# Designing a minibinder for a rhodanese domain-containing protein

The target is a rhodanese domain-containing protein, or possibly one domain of it: MSATTVQTAPRDPAVQAVLDSVLSTPSSTLLERARSHASEQGLRYAGGLTPAEAWALVSRGDAVLVDVRTAEERKFVGRVPDTPHAAWQTGPAMIKNPRFLRELEKAAPKSAVVLLLCRSGKRSAAAAEAAAAAGFQNVFNVLEGFEGDLDEQQQRGEAGGWRRWGLPWQQD

The starting design is an 84-residue minibinder: MKLYEADSVVDFDFDDDGSIELFKIEYDGSKKSLTKKAKSKYKKKFPDSDDSPFVYFPSSNVFIGFRNGSIVFIKIENIKEVEV

The two are predicted to dock like this:
């Protein structure tokens, strides 16, 4: 498949207002807030960021966003443009990737601010713990992930997720 | 004529031990028949599911399907020939 298009959709005005507020907030403030909450919660990695906060950092060049989903999810669901890939689990059988840390180090140095993105934020939290244990001191989890959590109708995207925020994404 | 039977296990949220739905599939033993029957069964149970893509990975016995812009994993288990 060759043709890909960055997807954009009209945003909910309330979502747009929050996004605008986040985009006007300094990167150091966003990171400090995330670290403070992580300290309060006893997290073993630097903290969590909403998709809007992650985008603010990435679009400014202040962080590296790394997709830790399966290749199948990137191909068939969609992906954030120009984002390195280091799968936490390989699909379709969802087997733990023994090369995860090596692939992550190829995507970003351990000194970089690194944001890990998965489907809903759960795999990427586990991946962030592993990365922190391996010496990544600035690894953050992207809350909500690419698709968001399941709602009561067993659907994703209404409760959150990268696409719910109207952020750039593409599919094949 | 030979017939085959298999279980299908639909996992909507493998990250959170989400919903797992079990369905029986009967097919003629070919990958084409299995794909057609699996897709038909899935669509009948979940009519809001996307028609395509619907992709089979034989080495893992997993189909990948979609429902409202989300990926769904459908594992195929317990394949056996059934006496006609």
């Amino acid at each position: 498949m060759s043709a890909t298009t960055v997807q954009t959709a009209p945003r909910d005005p309330a979502v747009q207002a929050v996004l605008d507020s986040v985009l006007s907030t300094p990167s150091s403030t966003l990171l400090e807030r995330a670290r403070s909450h992580a300290s309060e919660q006893g997290l073993r990695y630097a903290g969590g960021l909403t998709p809007a906060e992650a985008w603010a950092l990435v679009s400014r060049g202040d962080a590296v966003l790394v997709d830790v989903r399966t290749a199948e999810e990137r191909k068939f669901v969609g992906r954030v443009p120009d984002t390195p890939h280091a799968a936490w689990q390989t699909g379709p059988a969802m087997i733990k990737n023994p090369r995860f840390l090596r692939e992550l180090e190829k995507a970003a140095p351990k000194s970089a601010v690194v944001l890990l993105l998965c489907r809903s934020g759960k795999r990427s939290a586990a991946a962030a713990e592993a990365a922190a244990a391996a010496g990544f001191q600035n690894v953050f989890n992207v809350l909500e992930g690419f698709e968001g959590d399941l709602d009561e109708q067993q659907q994703r995207g209404e409760a959150g997720g990268w696409r719910r925020w109207g952020l750039p994404w593409q599919q094949d | 004529m030979k017939l085959y039977e298999a279980d299908s296990v639909v996992d909507f949220d493998f990250d959170d031990d989400g919903s797992i739905e079990l369905f029986k599939i009967e097919y003629d033993g070919s990958k084409k028949s299995l794909t057609k029957k699996a897709k038909s069964k899935y669509k009948k149970k979940f009519p809001d599911s996307d028609d395509s893509p619907f992709v089979y990975f034989p080495s893992s016995n997993v189909f990948i399907g979609f429902r409202n812009g989300s990926i769904v994993f459908i594992k195929i288990e317990n394949i056996k020939e059934v006496e006609v």

Every structure and binding outcome described here is a computational prediction, not a measurement.

## Binder loops, strand 5 and helix 1

The first step edits the binder with D16Y, in a loop, and S70Y, on strand 5. The starting design has no reliable pose, so neither old residue has known partners. The variant comes out behind in the prediction. It too lacks a settled pose, leaving no contacts to explain the result. The starting design remains the template, the best design so far, on which each step builds.

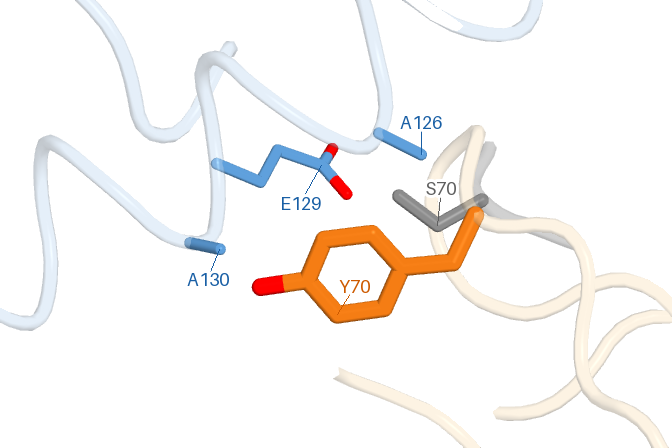
S70Y near target A126, E129 and A130, with the old binder overlaid on the new pose, the old side chain gray, the new one orange and target residues blue. Only one of the repeated predictions is pictured each time, with dashes for its possible hydrogen bonds; only those that persist from model to model count as bonds in the text.

Next come F14P and N68R, both at loop positions with no assignable contacts. Computed binding goes up, and the pair enters the template. A pose now emerges: P14 rests against target Q89 and M94, while R68 hydrogen-bonds to target Q155. Proline may stiffen its loop and arginine adds reach, but their contributions cannot be separated.

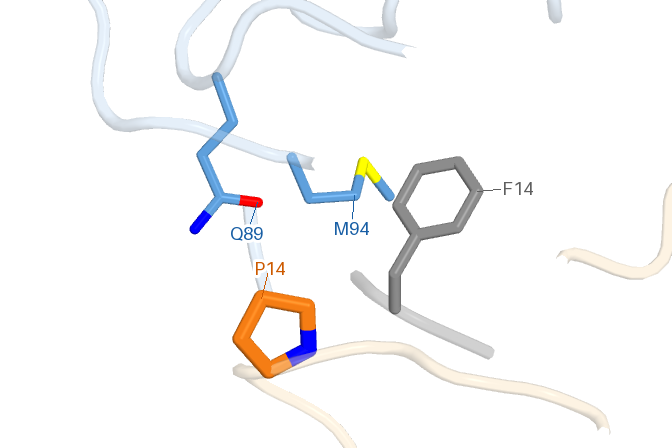
F14P beside target Q89 and M94, with the old binder overlaid on the new pose.

K45R replaces a helix 1 lysine that hydrogen-bonds to target Q154. The edit is predicted to impair binding and is dropped. The pose becomes uncertain again, although the charge is unchanged; the contacts do not reveal why.

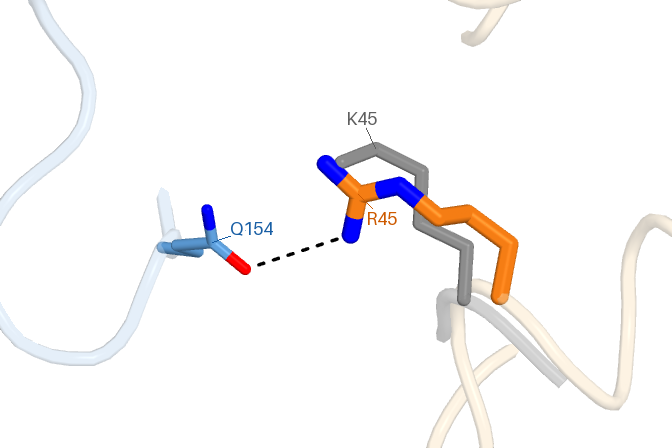
K45R with target Q154.

## The binder's sheet and the target helix around F76

One step combines F57Y, F66M and I71L on strands 3, 4 and 5. F57 lies against target P92, and F66 against target F76. I71 touches target E73 and V77 and makes a backbone hydrogen bond to target R119. This design is predicted to bind better and becomes the template. Y57 and M66 keep their predecessors' partners, while L71 also reaches target E72 and F76. Elsewhere, binder P53 meets target F76 and binder I64 meets target P92, though binder F12, G69 and F73 lose contacts. The three edits together plausibly fit the sheet more closely to this largely nonpolar surface.

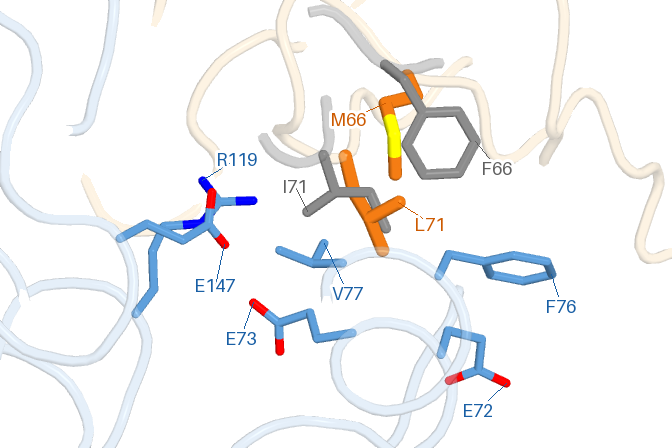
I71L and F66M among target E72, E73, F76, V77, R119 and E147.

L71R puts a charge in place of the leucine nestled against target E72, E73, F76 and V77. Computed binding goes down sharply, so leucine stays. No dependable pose remains. The two glutamates might seem inviting to arginine, but the position probably needs a nonpolar group to cover F76 and V77.

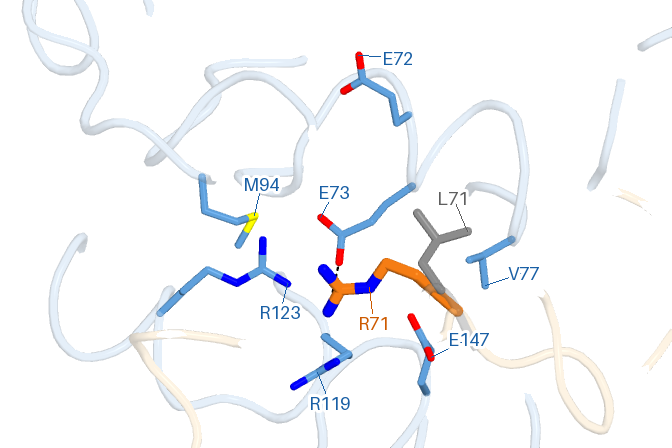
L71R near target E72, E73, V77 and R119.

R68E and L71M alter the arginine lying against target Q155 and that same leucine. The pair comes out behind the template in the prediction. M71 keeps all of leucine's partners, whereas E68 only grazes Q155, and binder F73 leaves target P92. New contacts from binder G69 and S70 apparently do not compensate. The weaker contact at 68 may matter, but so may methionine's flexibility.

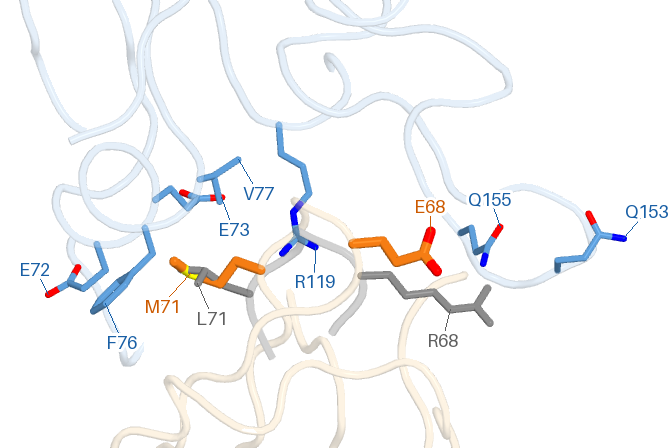
L71M and R68E with target E72, E73, F76, V77 and Q155.

## Contacts around target R119, R156 and M94

D13E and P53N change two binder loops. D13 forms salt bridges with target R119 and R156, and P53 sits against target F76. The variant is predicted to bind far worse and is discarded. Its pose cannot be placed with confidence. Glutamate's extra length could misalign the salt bridges, or asparagine could remove a rigid, nonpolar contact.

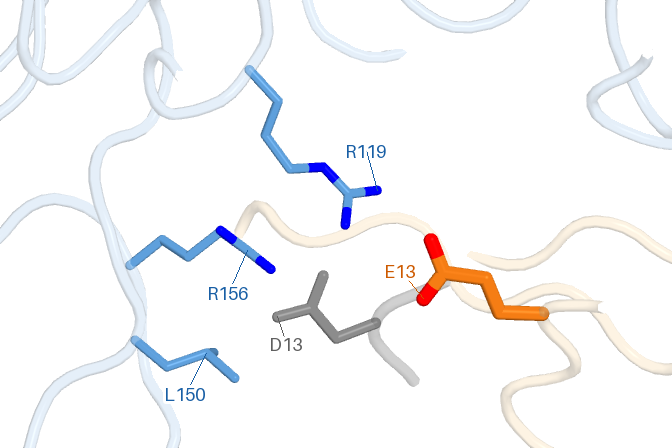
D13E near target R119, L150 and R156, with the variant overlaid on the earlier pose.

The following step makes D13Y, P14K and F73K. Besides the bridging aspartate, it replaces P14, which here just brushes target R119, and F73 on strand 5, which covers target P92 and M94. Computed binding goes down, and none is kept. All three new side chains make only glancing contact, and binder D15, I64 and L71 also lose interactions. Trading an acid for tyrosine and adding lysine probably suits the target's arginines poorly, while K73 gives up aromatic packing.

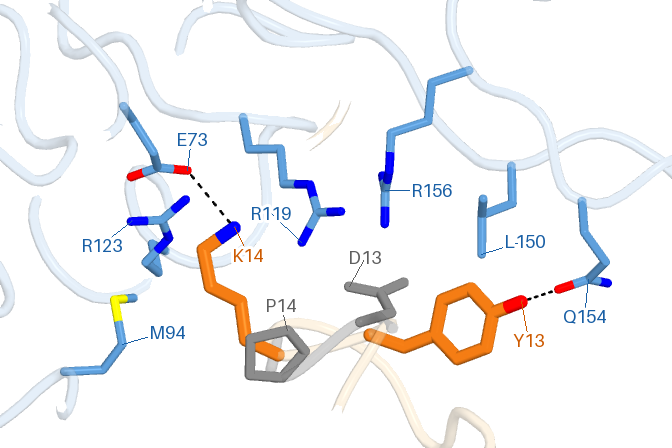
D13Y and P14K near target M94, R119, R123 and R156.

P14T and S60T modify loop residues at the fringe: P14 skims target R119, and S60 skims target P92 and A93. These edits are predicted to impair binding, so the template stands. T14 now packs against target M94 and T60 against A93, while binder L71 loses its backbone bond to R119. Losing proline's rigidity may outweigh the added packing.

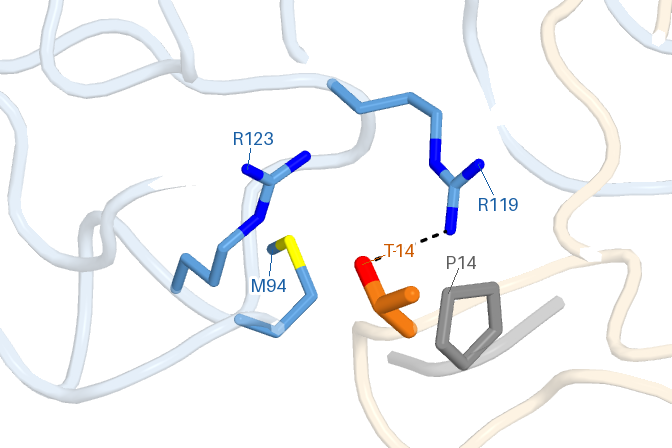
P14T beside target M94, R119 and R123.

V55K, on strand 3, is paired with R68N. V55 lightly touches target F76, and R68 leans on target Q155. The variant comes out behind in the prediction and is set aside. K55 finds no lasting partner, and N68 scarcely reaches Q155. Asparagine may be too short, or lysine unwelcome near the aromatic ring.

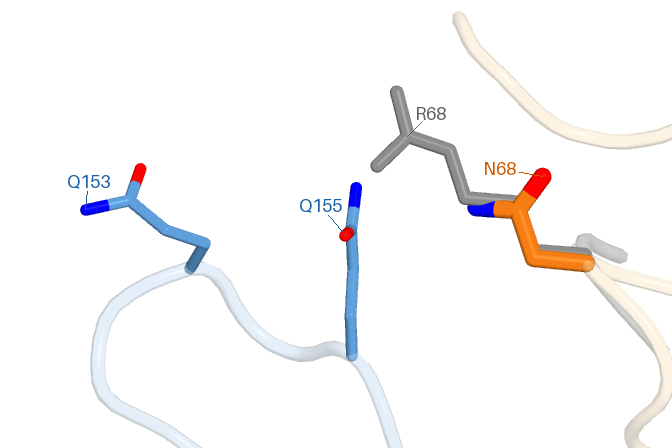
R68N with target Q153 and Q155.

F73Y adds a hydroxyl to the binder ring covering target P92 and M94. The edit is predicted to improve binding and is carried forward. Y73 keeps both partners; elsewhere, binder D15 gains a salt bridge to target R119 as L71 loses its backbone bond there. Tyrosine preserves aromatic packing and may suit the polar surroundings better, though no new hydrogen bond from it accounts for the gain.

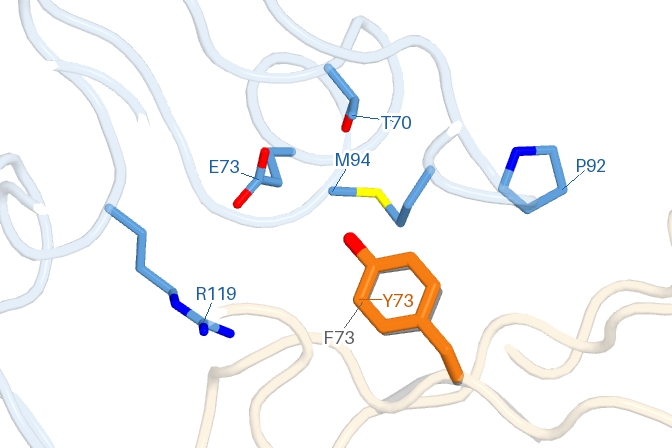
F73Y among target T70, E73, P92, M94 and R119.

P14F and L71I restore two starting residues. In this template, P14 touches target M94, and L71 lies against target E72, E73, F76 and V77. The design is predicted to bind worse, so both edits are dropped. Yet I71 retains those partners, F14 spreads across target E73, M94, R119 and R123, and binder I64 reaches target F76. The contacts do not explain the decline; loop rigidity or leucine's shape may matter more.

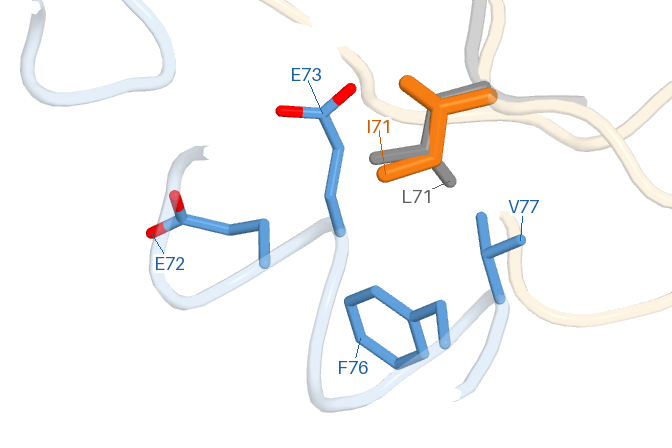
L71I against target E72, E73, F76 and V77.

## The edges near target E147, Q155 and P92

V62E and S70E introduce two acids. V62, on strand 4, rests on target P92, while S70 hydrogen-bonds to target E147. Computed binding goes down, leaving the template unchanged. E70 gains a salt bridge and a hydrogen bond with target R156, but sits close to the like charge of E147. E62 still touches P92. Repulsion at 70, or a charge against nonpolar proline at 62, could outweigh the new bonds.

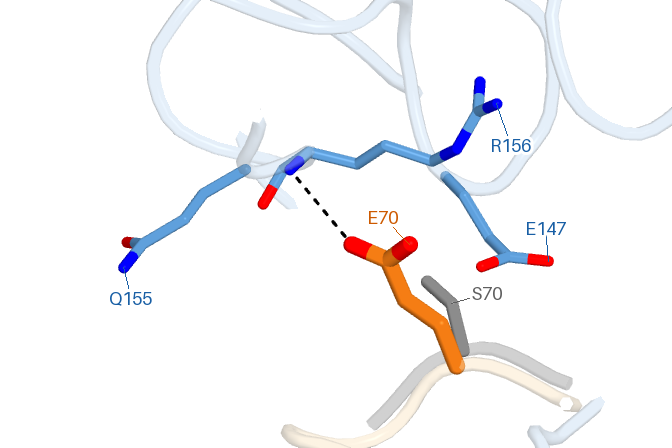
S70E with target E147, Q155 and R156.

R68H replaces the arginine resting on target Q155. The variant comes out about level in the prediction, and arginine stays. H68 both packs against and hydrogen-bonds to Q155, while the salt bridge to target R156 passes from binder D13 to D16. Contact with Q155 thus seems more important here than a full positive charge.

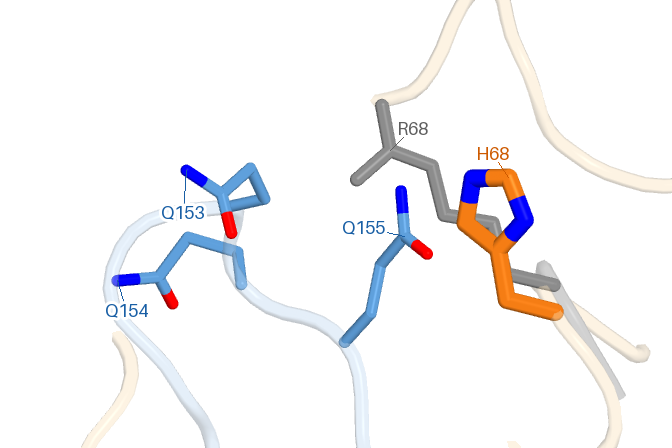
R68H beside target Q153, Q154 and Q155.

D15E and S70Q lengthen two polar side chains. Loop residue D15 bridges target R119 and R123, and S70 bonds to target E147. Computed binding is essentially unchanged, and the pair is not adopted. E15 keeps only R123, while Q70 trades E147 for hydrogen bonds to target R156 and the backbone of Q154. Binder Y57 and I64 also add packing. Gains and losses may simply cancel.

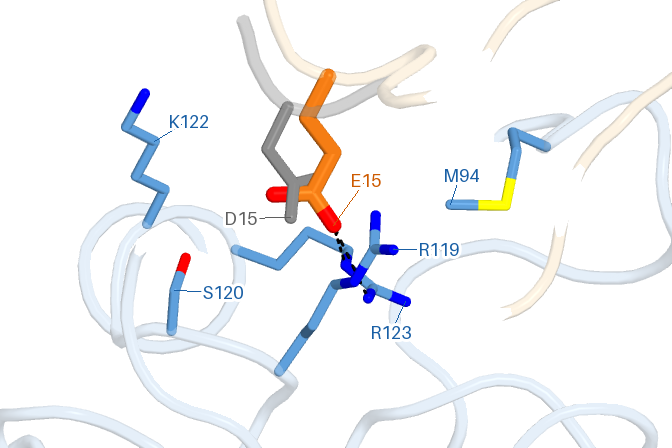
D15E near target R119, S120, K122 and R123.

S33D and V62I change a helix 1 serine with no persistent target contact and the valine on target P92. The pair is predicted to bind better and joins the template. D33 also stays clear of the target, whereas I62 covers both P92 and A93, and binder Y57 reaches target E72. The larger nonpolar side chain is a plausible cause, although an indirect effect of D33 cannot be excluded.

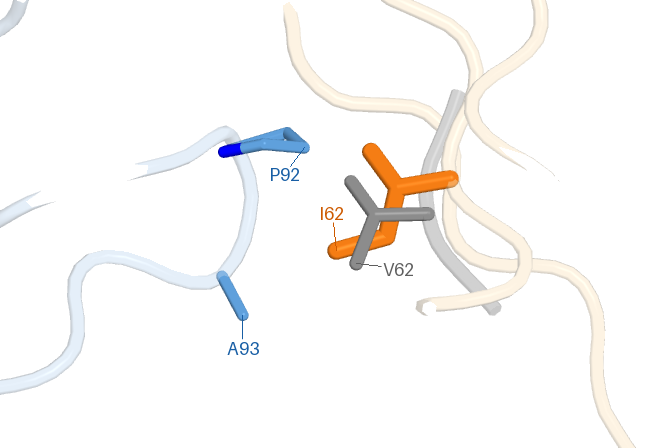
V62I against target P92 and A93.

## The whole interface

The best design carries F14P, S33D, F57Y, V62I, F66M, N68R, I71L and F73Y. It has a confidently modelled interface and is predicted to bind far better than the start.

Its sequence is: MKLYEADSVVDFDPDDDGSIELFKIEYDGSKKDLTKKAKSKYKKKFPDSDDSPFVYYPSSNIFIGMRRGSLVYIKIENIKEVEV

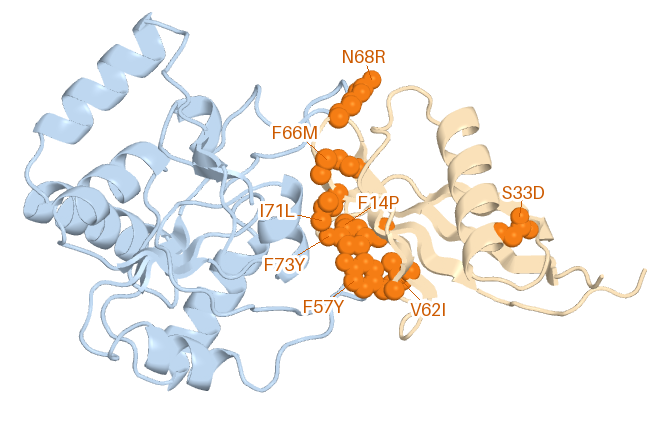
The final complex, with the target pale blue, the binder pale orange and side chains that differ from the start as orange spheres.

The predictions favor a nonpolar and aromatic binder face over two target patches. Binder P53, I64, M66 and L71 cover the helix around target F76 and V77, while Y57, I62, I64 and Y73 gather around target P92. Leucine is favored at 71 and tyrosine at 73.

Alongside this face, the predictions favor an acidic binder loop: D13 pairs with target R119 and R156, D15 with R123, and D16 with K122. Proline at 14 may help shape it. Neutral polar groups suit binder position 70, where serine bonds to target E147, and either arginine or histidine at 68 can engage target Q155.

The clearest thing to avoid is arginine at binder position 71, and lysine is also favored over arginine at 45. With less certainty, because those edits came in groups, the predictions discourage charges at 55, 62 and 73, an acid at 68 or 70, and replacing D13, P14 or P53.